The starting design is an antibody Fv set against a helix-hairpin-helix domain-containing protein from Verrucomicrobiaceae. Every structure here is modeled, so read each effect on binding as a prediction, not a measurement.

Target: MIVTGESALYHRQPAEQAGPGRIDINFGSQQELESLPGIGPVLAKAIMAARPFSSVEDLVRVRGVGSTQVEKLRPLIKAGRGRRSVDLR

Starting design: VH: EVQLVQSGAEVKKPGESLRISCKGSGYTFTDYATEWVRQMPGKGLEWMGDIFSDLSLINYSPSFQGHVTISADKSISTAYLQWSSLKASDTAMYYCARQPLEGGFALDYWGQGTLVTVSS VL: DIVMTQTPLSLPVTPGEPASISCKSSQSVTLKDSDDSALTWYLQKPGQSPQLLIYWADIRASGVPDRFSGSGSGTDFTLKISRVEAEDVGVYYCQNIRNYPRTFGQGTKLEIK

Co-folded model of the target and the binder:
Amino acid sequence: MIVTGESALYHRQPAEQAGPGRIDINFGSQQELESLPGIGPVLAKAIMAARPFSSVEDLVRVRGVGSTQVEKLRPLIKAGRGRRSVDLR
Amino acid sequence: EVQLVQSGAEVKKPGESLRISCKGSGYTFTDYATEWVRQMPGKGLEWMGDIFSDLSLINYSPSFQGHVTISADKSISTAYLQWSSLKASDTAMYYCARQPLEGGFALDYWGQGTLVTVSS
Amino acid sequence: DIVMTQTPLSLPVTPGEPASISCKSSQSVTLKDSDDSALTWYLQKPGQSPQLLIYWADIRASGVPDRFSGSGSGTDFTLKISRVEAEDVGVYYCQNIRNYPRTFGQGTKLEIK
Repeated sequence: MIVTGESALYHRQPAEQAGPGRIDINFGSQQELESLPGIGPVLAKAIMAARPFSSVEDLVRVRGVGSTQVEKLRPLIKAGRGRRSVDLR
Repeated sequence: EVQLVQSGAEVKKPGESLRISCKGSGYTFTDYATEWVRQMPGKGLEWMGDIFSDLSLINYSPSFQGHVTISADKSISTAYLQWSSLKASDTAMYYCARQPLEGGFALDYWGQGTLVTVSS
Repeated sequence: DIVMTQTPLSLPVTPGEPASISCKSSQSVTLKDSDDSALTWYLQKPGQSPQLLIYWADIRASGVPDRFSGSGSGTDFTLKISRVEAEDVGVYYCQNIRNYPRTFGQGTKLEIK
């Protein structure tokens, strides 16, 4: 099921070419989430089950993720890819 | 091939109990939430709730909380929707669907539906 | 609860003509840190289960023809069909996935006139 040739898919750059990237808590795979310090398989699934997150701070909604852990994760994560930072033409 | 196969149509009387099922195949059941959606005759879709079986986490729509029970048996990749006492207003088509945990904001595969008819 | 309001509720269309369906939410379904919107569209063809059309407001699901497109942000969303075909008949639903409960719009029935 695919919709018109509006080029959102083409111009949504799935790998923005920035250097070492932050892991997206809304789009990251379970394996990517598990690479984060303190995030095991159960917690990675709990994060995925609580999606979508409106912000990085919103991770505190996940049982087992406190504000101290969010601060440690902050440089390693992001919440969603901003489409305004990518020209989706 | 990904499939969600639901149990067959039911004809019941008010006050009777019922459990209907949704068996997933062709995917790792615990990597997906399973959701239930009601469609009353001639009406639109209503979200009832979901279950994340690996987390033992169930979310209900406030409209259905206390009225139905959602459960799953992950050893047989099956989700259930259950009433302890049916009402005539429970007459509807019931769909299950899955939601990927990875990247999922969509019900990408749906069951065929289970028609439940409750009448005296 | 976020209320999803679709217009029109009934949409008779001549084959080959465009169609446009509106979905308006009572609260923003756009994420605060991004411009991504947690809004999904489905089609239920007559006698069938619903099928996914569009997720994240504007991303077509696999196998969905390119005549379908989604757009919008915040509280206002649109599904467009550039050239309606007979197989497009059915009821279109938007769904909020920003919050629980994951409410649906009331549906838009597309018919060939």

Numbering runs sequentially along each chain. Binder residues are marked VH or VL, and unmarked residues belong to the target.

VH Asp31 and VH Asp54 form salt bridges with Lys45 on a target helix, while VH Phe52 and VH Leu55 cover that helix from Lys45 to Ala49. In CDR-H3, VH Leu101 lies on Met48 and Ala49, VH Glu102 reaches Ser29 and Gln30, and VH Phe105 rests against Asn26, Arg51 and Pro52. CDR-L1 runs along Ser54 and Ser55, with VL Lys32 and VL Asp33 making backbone-to-backbone hydrogen bonds to Ser54, and extends to Gly80 and Arg81.

In trial 1, VL D35S seems to leave predicted affinity intact. Neither aspartate nor serine holds a steady contact with the target from this CDR-L1 position. The pose shifts and VL Asp36 loses its hydrogen bond to the Arg81 backbone, apparently at little cost. The starting design remains the working design.

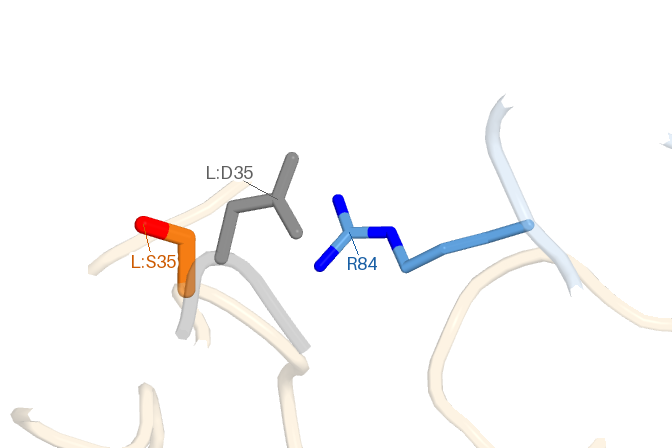
VL D35S near Arg84, with the old binder laid onto the new pose, the old side chain gray, the new one orange and target residues blue. Throughout, dashed lines are the polar contacts of just the one model drawn; the description keeps to bonds found in a majority of the models.

In trial 2, the VL Y100F variant is predicted to be a better binder than the working design. The mutation removes a hydroxyl from a CDR-L3 ring that only grazes Ala49, before and after. The gains appear on the other chain: VH Phe52 meets Lys45, VH Leu57 meets Ala46 and VH Glu102 meets Met48, while the VL Asp36 bond to Arg81 lapses. A less polar ring may let the binder settle against the helix, though its own contacts do not explain the result. Y100F is carried forward.

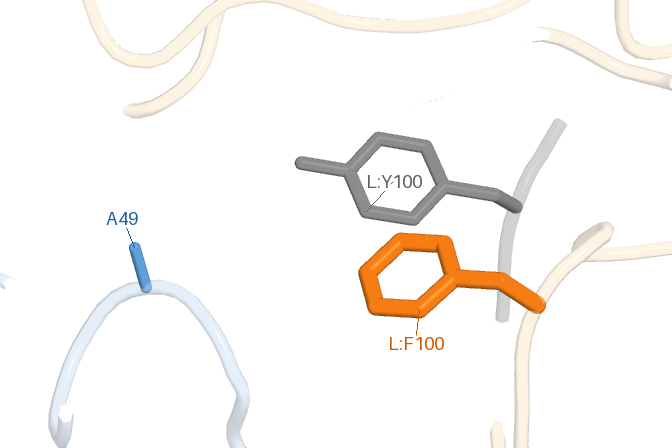
VL Y100F beside Ala49.

In trial 3, the VL N99P variant is expected to bind more tightly than the working design. The asparagine in CDR-L3 has no steady partner, whereas proline sits against Arg51 and Pro52. The pose adjusts, bringing VH Leu55 onto Val42 and VL Trp56 onto Pro52. Proline offers a compact nonpolar surface and restricts its own backbone, and either property could help it fit this target loop. N99P joins the working design.

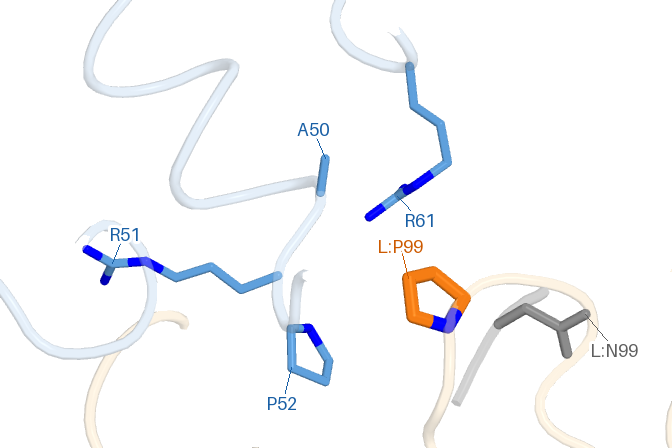
VL N99P with Ala50, Arg51, Pro52 and Arg61.

Trial 4 makes VL S34D, and binding is predicted to be poorer. The aspartate keeps the serine's contact with Gly80 and adds a hydrogen bond to the Arg81 backbone. As the pose moves, VL Asp33 engages Ala79 and VL Asp36 forms a salt bridge with Arg81. However, VL Leu31 and VL Lys32 stop pressing against Ser54, and VL Asp33 loses its backbone bond there. CDR-L1 appears to trade its seat on Ser54 for less useful contacts, and the serine stays.

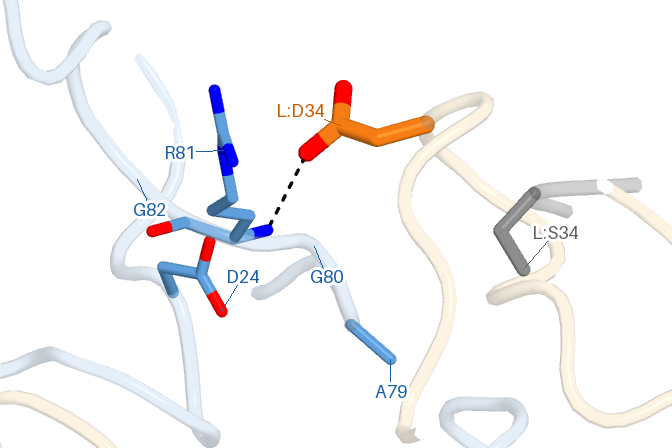
VL S34D with Asp24 and the stretch from Ala79 to Gly82.

Trial 5 combines VH A33K, I58T and E102R, and predicted binding rises. Where VH Ala33 made no steady contact, lysine reaches Ala49 and hydrogen-bonds to its backbone, plausibly using a free carbonyl near the end of the helix. VH Arg102 gives up the glutamate's contact with Met48, bonds to the Phe27 backbone and lies across Gly28 and Ser29. VH position 58 stays clear of the target either way. In the shifted pose, VL Trp56 leaves Pro52 and VL Pro99 leaves Arg51. The gain cannot be assigned to any one mutation, and all three are kept.

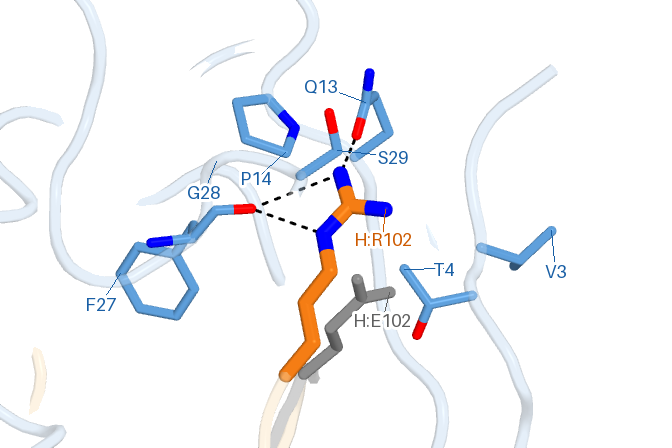
VH E102R, with the old binder laid onto the new pose, among target residues including Phe27, Gly28 and Ser29.

In trial 6, VH R102E with VL S34D and D36N seems to diminish modeled affinity. The restored glutamate returns to Met48, abandoning Phe27 through Ser29. VL Asp34 touches Gly80 but not Arg81, which VL Asn36 now hydrogen-bonds. As in trial 4, VL Asp33 turns toward Ala79 and loses its backbone bond to Ser54. S34D was unfavorable alone and might account for the decline, but the other mutations may contribute. None is kept.

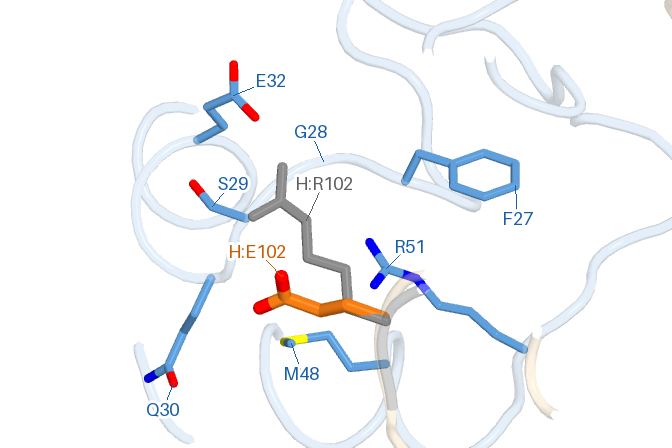
VH R102E with target residues including Phe27, Gly28, Ser29 and Met48.

In trial 7, the VL K32S variant is expected to bind about as well as the working design. Serine preserves the lysine's backbone-to-backbone bond with Ser54 and adds a hydrogen bond to that residue's backbone. Peripheral contacts with Leu9, Tyr10 and Arg83 also appear, without clear benefit. This CDR-L1 position seems to work through its main chain, making the long charged side chain dispensable. The working design keeps its lysine.

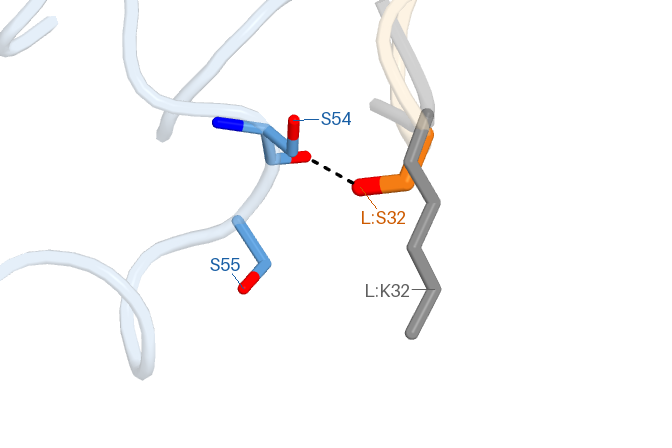
VL K32S beside Ser54 and Ser55.

In trial 8, the VH R98K variant is predicted to bind about as tightly as the working design. The arginine at the base of CDR-H3 only brushes Ser7, and lysine has no steady contact. The pose shifts and VL Asp33 gains a bond to the Val56 backbone. Swapping one positive side chain for another at the fringe appears to matter little, and the mutation is not adopted.

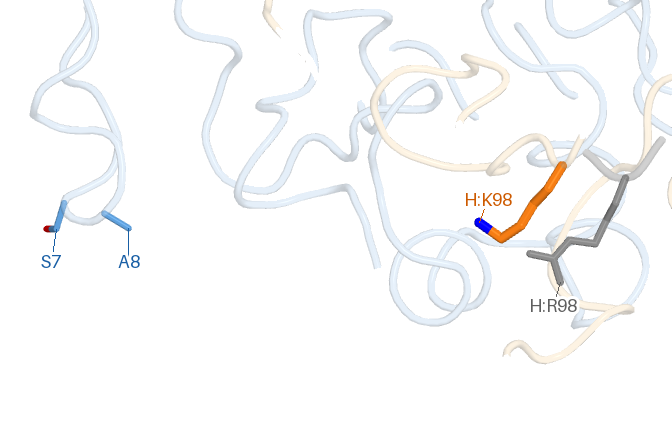
VH R98K near Ser7 and Ala8.

Trial 9 makes VL S34R, and binding is expected to be poorer. Arginine touches Gly80 and Arg81, as serine does, but places its positive charge close to that of Arg81. The pose shifts, VH Phe105 gains Phe27, and VL Asp33 again loses its backbone bond to Ser54. Repulsion may contribute, yet aspartate also fared worse here. A reading that fits both is that a small neutral residue lets CDR-L1 stay seated, so serine remains.

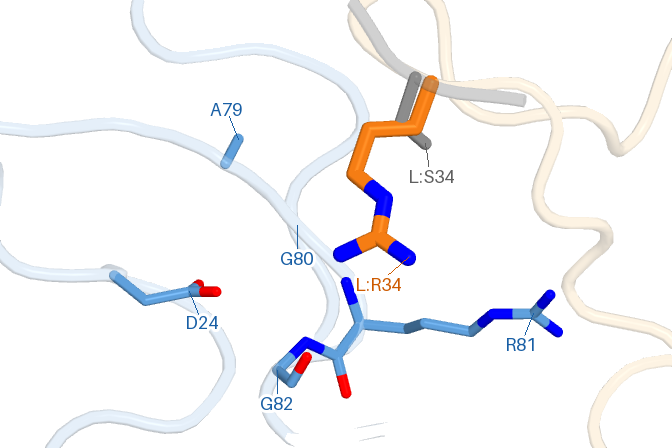
VL S34R with Asp24 and the stretch from Ala79 to Gly82.

With VH Y32D, L55N and R98P in place in trial 10, predicted binding falls. The leucine in CDR-H2 covers Val42, Lys45 and Ala46, whereas asparagine only skims the last two. VH Asp32 exchanges the tyrosine's hydrogen bond to the Gly5 backbone for a salt bridge with Arg89, which VH Pro98 also grazes. In the new pose, VH Arg102 slips off Gly28 and Ser29, and the VL Asp33 bond to Ser54 goes. Losing nonpolar cover on the helix is a plausible cause, though it is not isolated. The set is dropped.

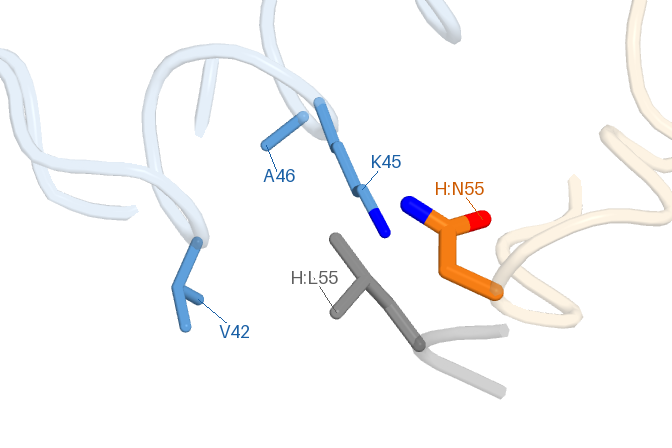
VH L55N facing Val42, Lys45 and Ala46.

In trial 11, VH G103N and A106K with VL P99A seem to diminish computed affinity sharply. Both VH mutations enlarge small CDR-H3 residues and gain contacts: VH Asn103 settles on Phe27, and VH Lys106 pairs with Asp87. VL Ala99, however, loses the proline's hold on Pro52 and Arg61. The pose shifts, taking VH Phe105 off Arg51 and VL Ser34 off Gly80. Removing the proline that helped in trial 3 probably hurts, and the added bulk may also displace CDR-H3. All three are discarded.

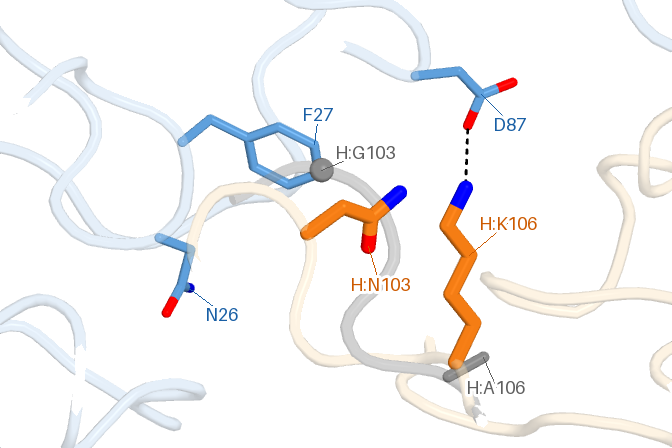
VH G103N and A106K with Asn26, Phe27 and Asp87, the old binder laid onto the new pose.

In trial 12, the variant carrying VH R102Q with VL D33N and S62N is predicted to be as good a binder as the working design. Glutamine makes only glancing contacts where arginine held Phe27 through Ser29. VL Asn33 lets go of Ser54, Ser55 and Ala79, and VL Asn62 loses Ala8. The shifted pose brings VL Lys32 onto Ser55 and gives VL Asp36 and VL Asp58 salt bridges with Arg84, which may compensate. Losing the VL Asp33 bond to Ser54 is therefore not always costly. The working design is unchanged.

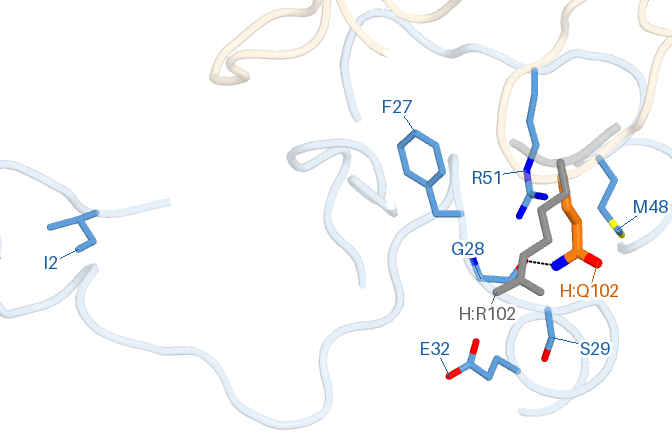
VH R102Q with target residues including Phe27, Gly28, Ser29, Met48 and Arg51.

In trial 13, the variant with VH F105A and VL D33R and A61L is expected to bind less tightly than the working design. Alanine cannot fill the space the phenylalanine occupies against Arg51 and Pro52. VL Arg33 keeps none of the aspartate's contacts, and VL position 61 has no steady partner with either residue. The pose moves, and contacts with Val42, Gly28 and Gly80 lapse, while VL Trp56 regains Pro52. The missing ring and the charge reversal are both plausible causes, and the set is left behind.

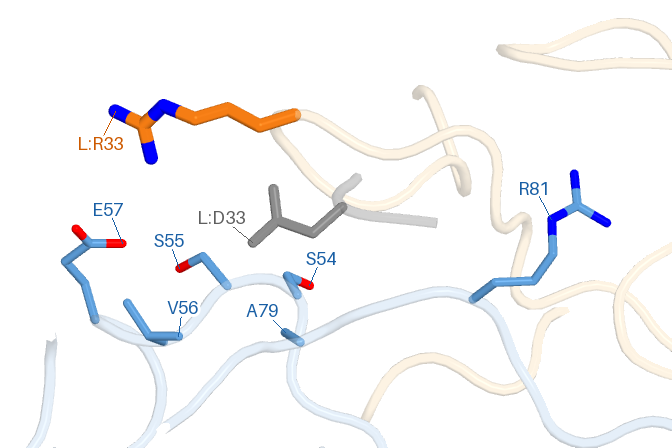
VL D33R with Ser54 through Glu57, Ala79 and Arg81.

Trial 14 makes VH D108N, and binding is predicted to be comparable. The aspartate in CDR-H3 bonds to Ser7 and touches Leu9. In a shifted pose, asparagine instead rests against Leu88 and bonds to its backbone, while VH Tyr32 and VH Arg98 also find the target's C-terminal tail. Contacts with the two ends of the target look interchangeable here, suggesting that neither is a firm anchor. The aspartate stays.

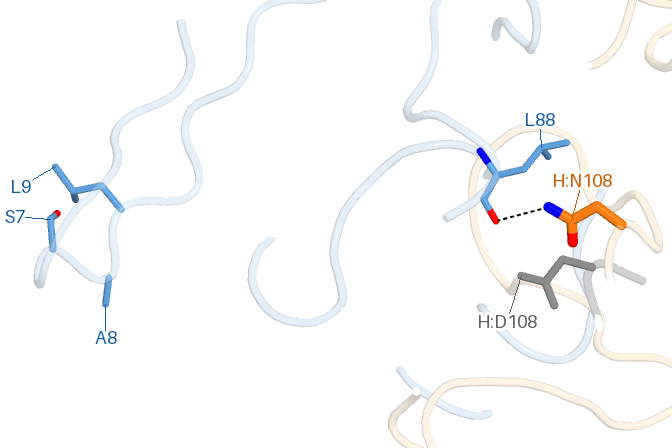
VH D108N with Ser7, Ala8, Leu9 and Leu88.

With VH Y32S, D54L and L57F in place in trial 15, predicted binding falls steeply. VH Leu54 still touches Lys45 but cannot form the aspartate's salt bridge, and VH Asp31 pairs with that lysine instead. VH Phe57 reaches Arg63 in place of Ala46, and VH Ser32 loses the bond to Gly5. As the pose shifts, VH Leu55 comes off Lys45 and Ala46, and VH Leu101 loses its backbone bond to Arg51. The mutations together seem to unseat CDR-H2 from the helix, and none is retained.

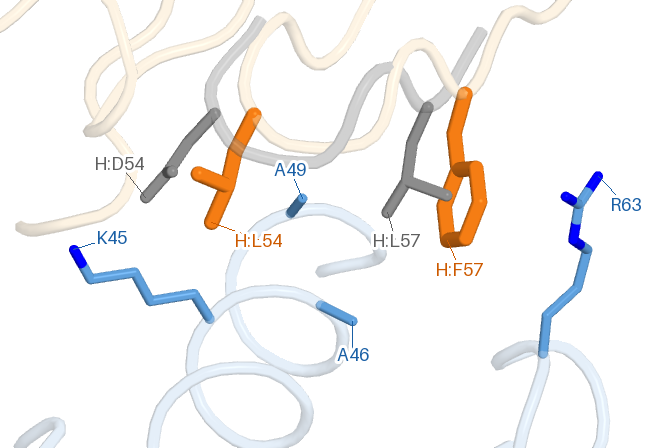
VH L57F and D54L with Lys45, Ala46, Ala49 and Arg63.

In trial 16, VH R102L seems to leave modeled affinity intact. Leucine lies against Phe27, giving up the arginine's backbone hydrogen bond and its contacts with Gly28 and Ser29. Nonpolar contact apparently serves as well, so the gain in trial 5 is unlikely to depend on a positive charge here. The arginine is retained.

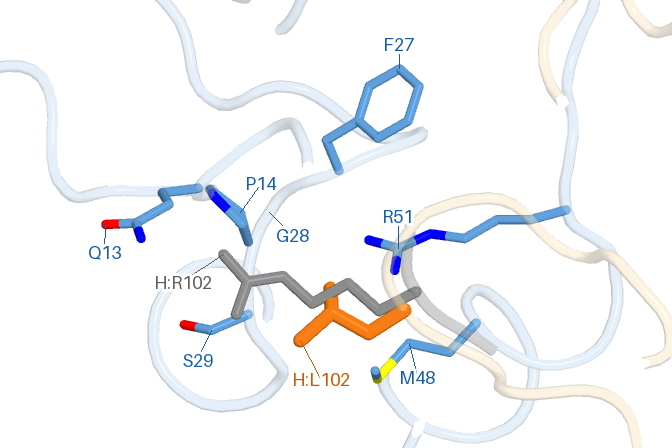
VH R102L with target residues including Phe27, Gly28, Ser29, Met48 and Arg51.

The best design overall is the one reached in trial 5, carrying VL Y100F and N99P with VH A33K, I58T and E102R. It is predicted to bind far better than the starting design, with moderate confidence in the modeled interface.

Final design: VH: EVQLVQSGAEVKKPGESLRISCKGSGYTFTDYKTEWVRQMPGKGLEWMGDIFSDLSLTNYSPSFQGHVTISADKSISTAYLQWSSLKASDTAMYYCARQPLRGGFALDYWGQGTLVTVSS VL: DIVMTQTPLSLPVTPGEPASISCKSSQSVTLKDSDDSALTWYLQKPGQSPQLLIYWADIRASGVPDRFSGSGSGTDFTLKISRVEAEDVGVYYCQNIRPFPRTFGQGTKLEIK

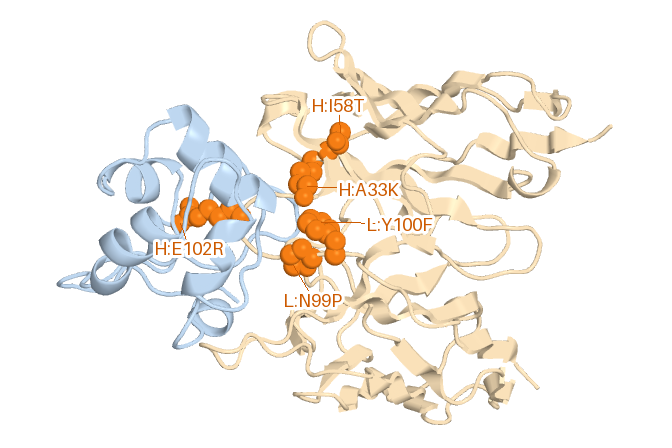
The whole final complex, with the target pale blue, the binder pale orange and side chains that differ from the start shown as orange spheres.

For this target, the predictions favor a binder that covers the helix from Val42 to Ala49 and the loop from Arg51 to Ser55. On the helix, they favor nonpolar side chains at VH 52, 55, 57 and 101, an acid at VH 54 facing Lys45, and a long hydrogen-bond donor at VH 33 reaching the Ala49 backbone. Around Arg51 and Pro52, they favor proline at VL 99 and an aromatic ring at VH 105, with phenylalanine over tyrosine at VL 100. The VL 99 and 100 preferences come from single mutations, while the VH preferences rest on combined mutations or modeled contacts alone.

Along Ser54, the models favor a well-seated CDR-L1 backbone with a small neutral residue at VL 34. There is latitude at VL 32 and 35 and at VH 102, and conservative swaps at VH 98 and 108 are tolerated. The changes to avoid are a charge of either sign at VL 34 and, less certainly, extra bulk at VH 103 and 106 or a loss of CDR-H2's fit to the helix. New salt bridges to Arg81, Asp87 or Arg89 bring no predicted gain when they come at the expense of these central contacts.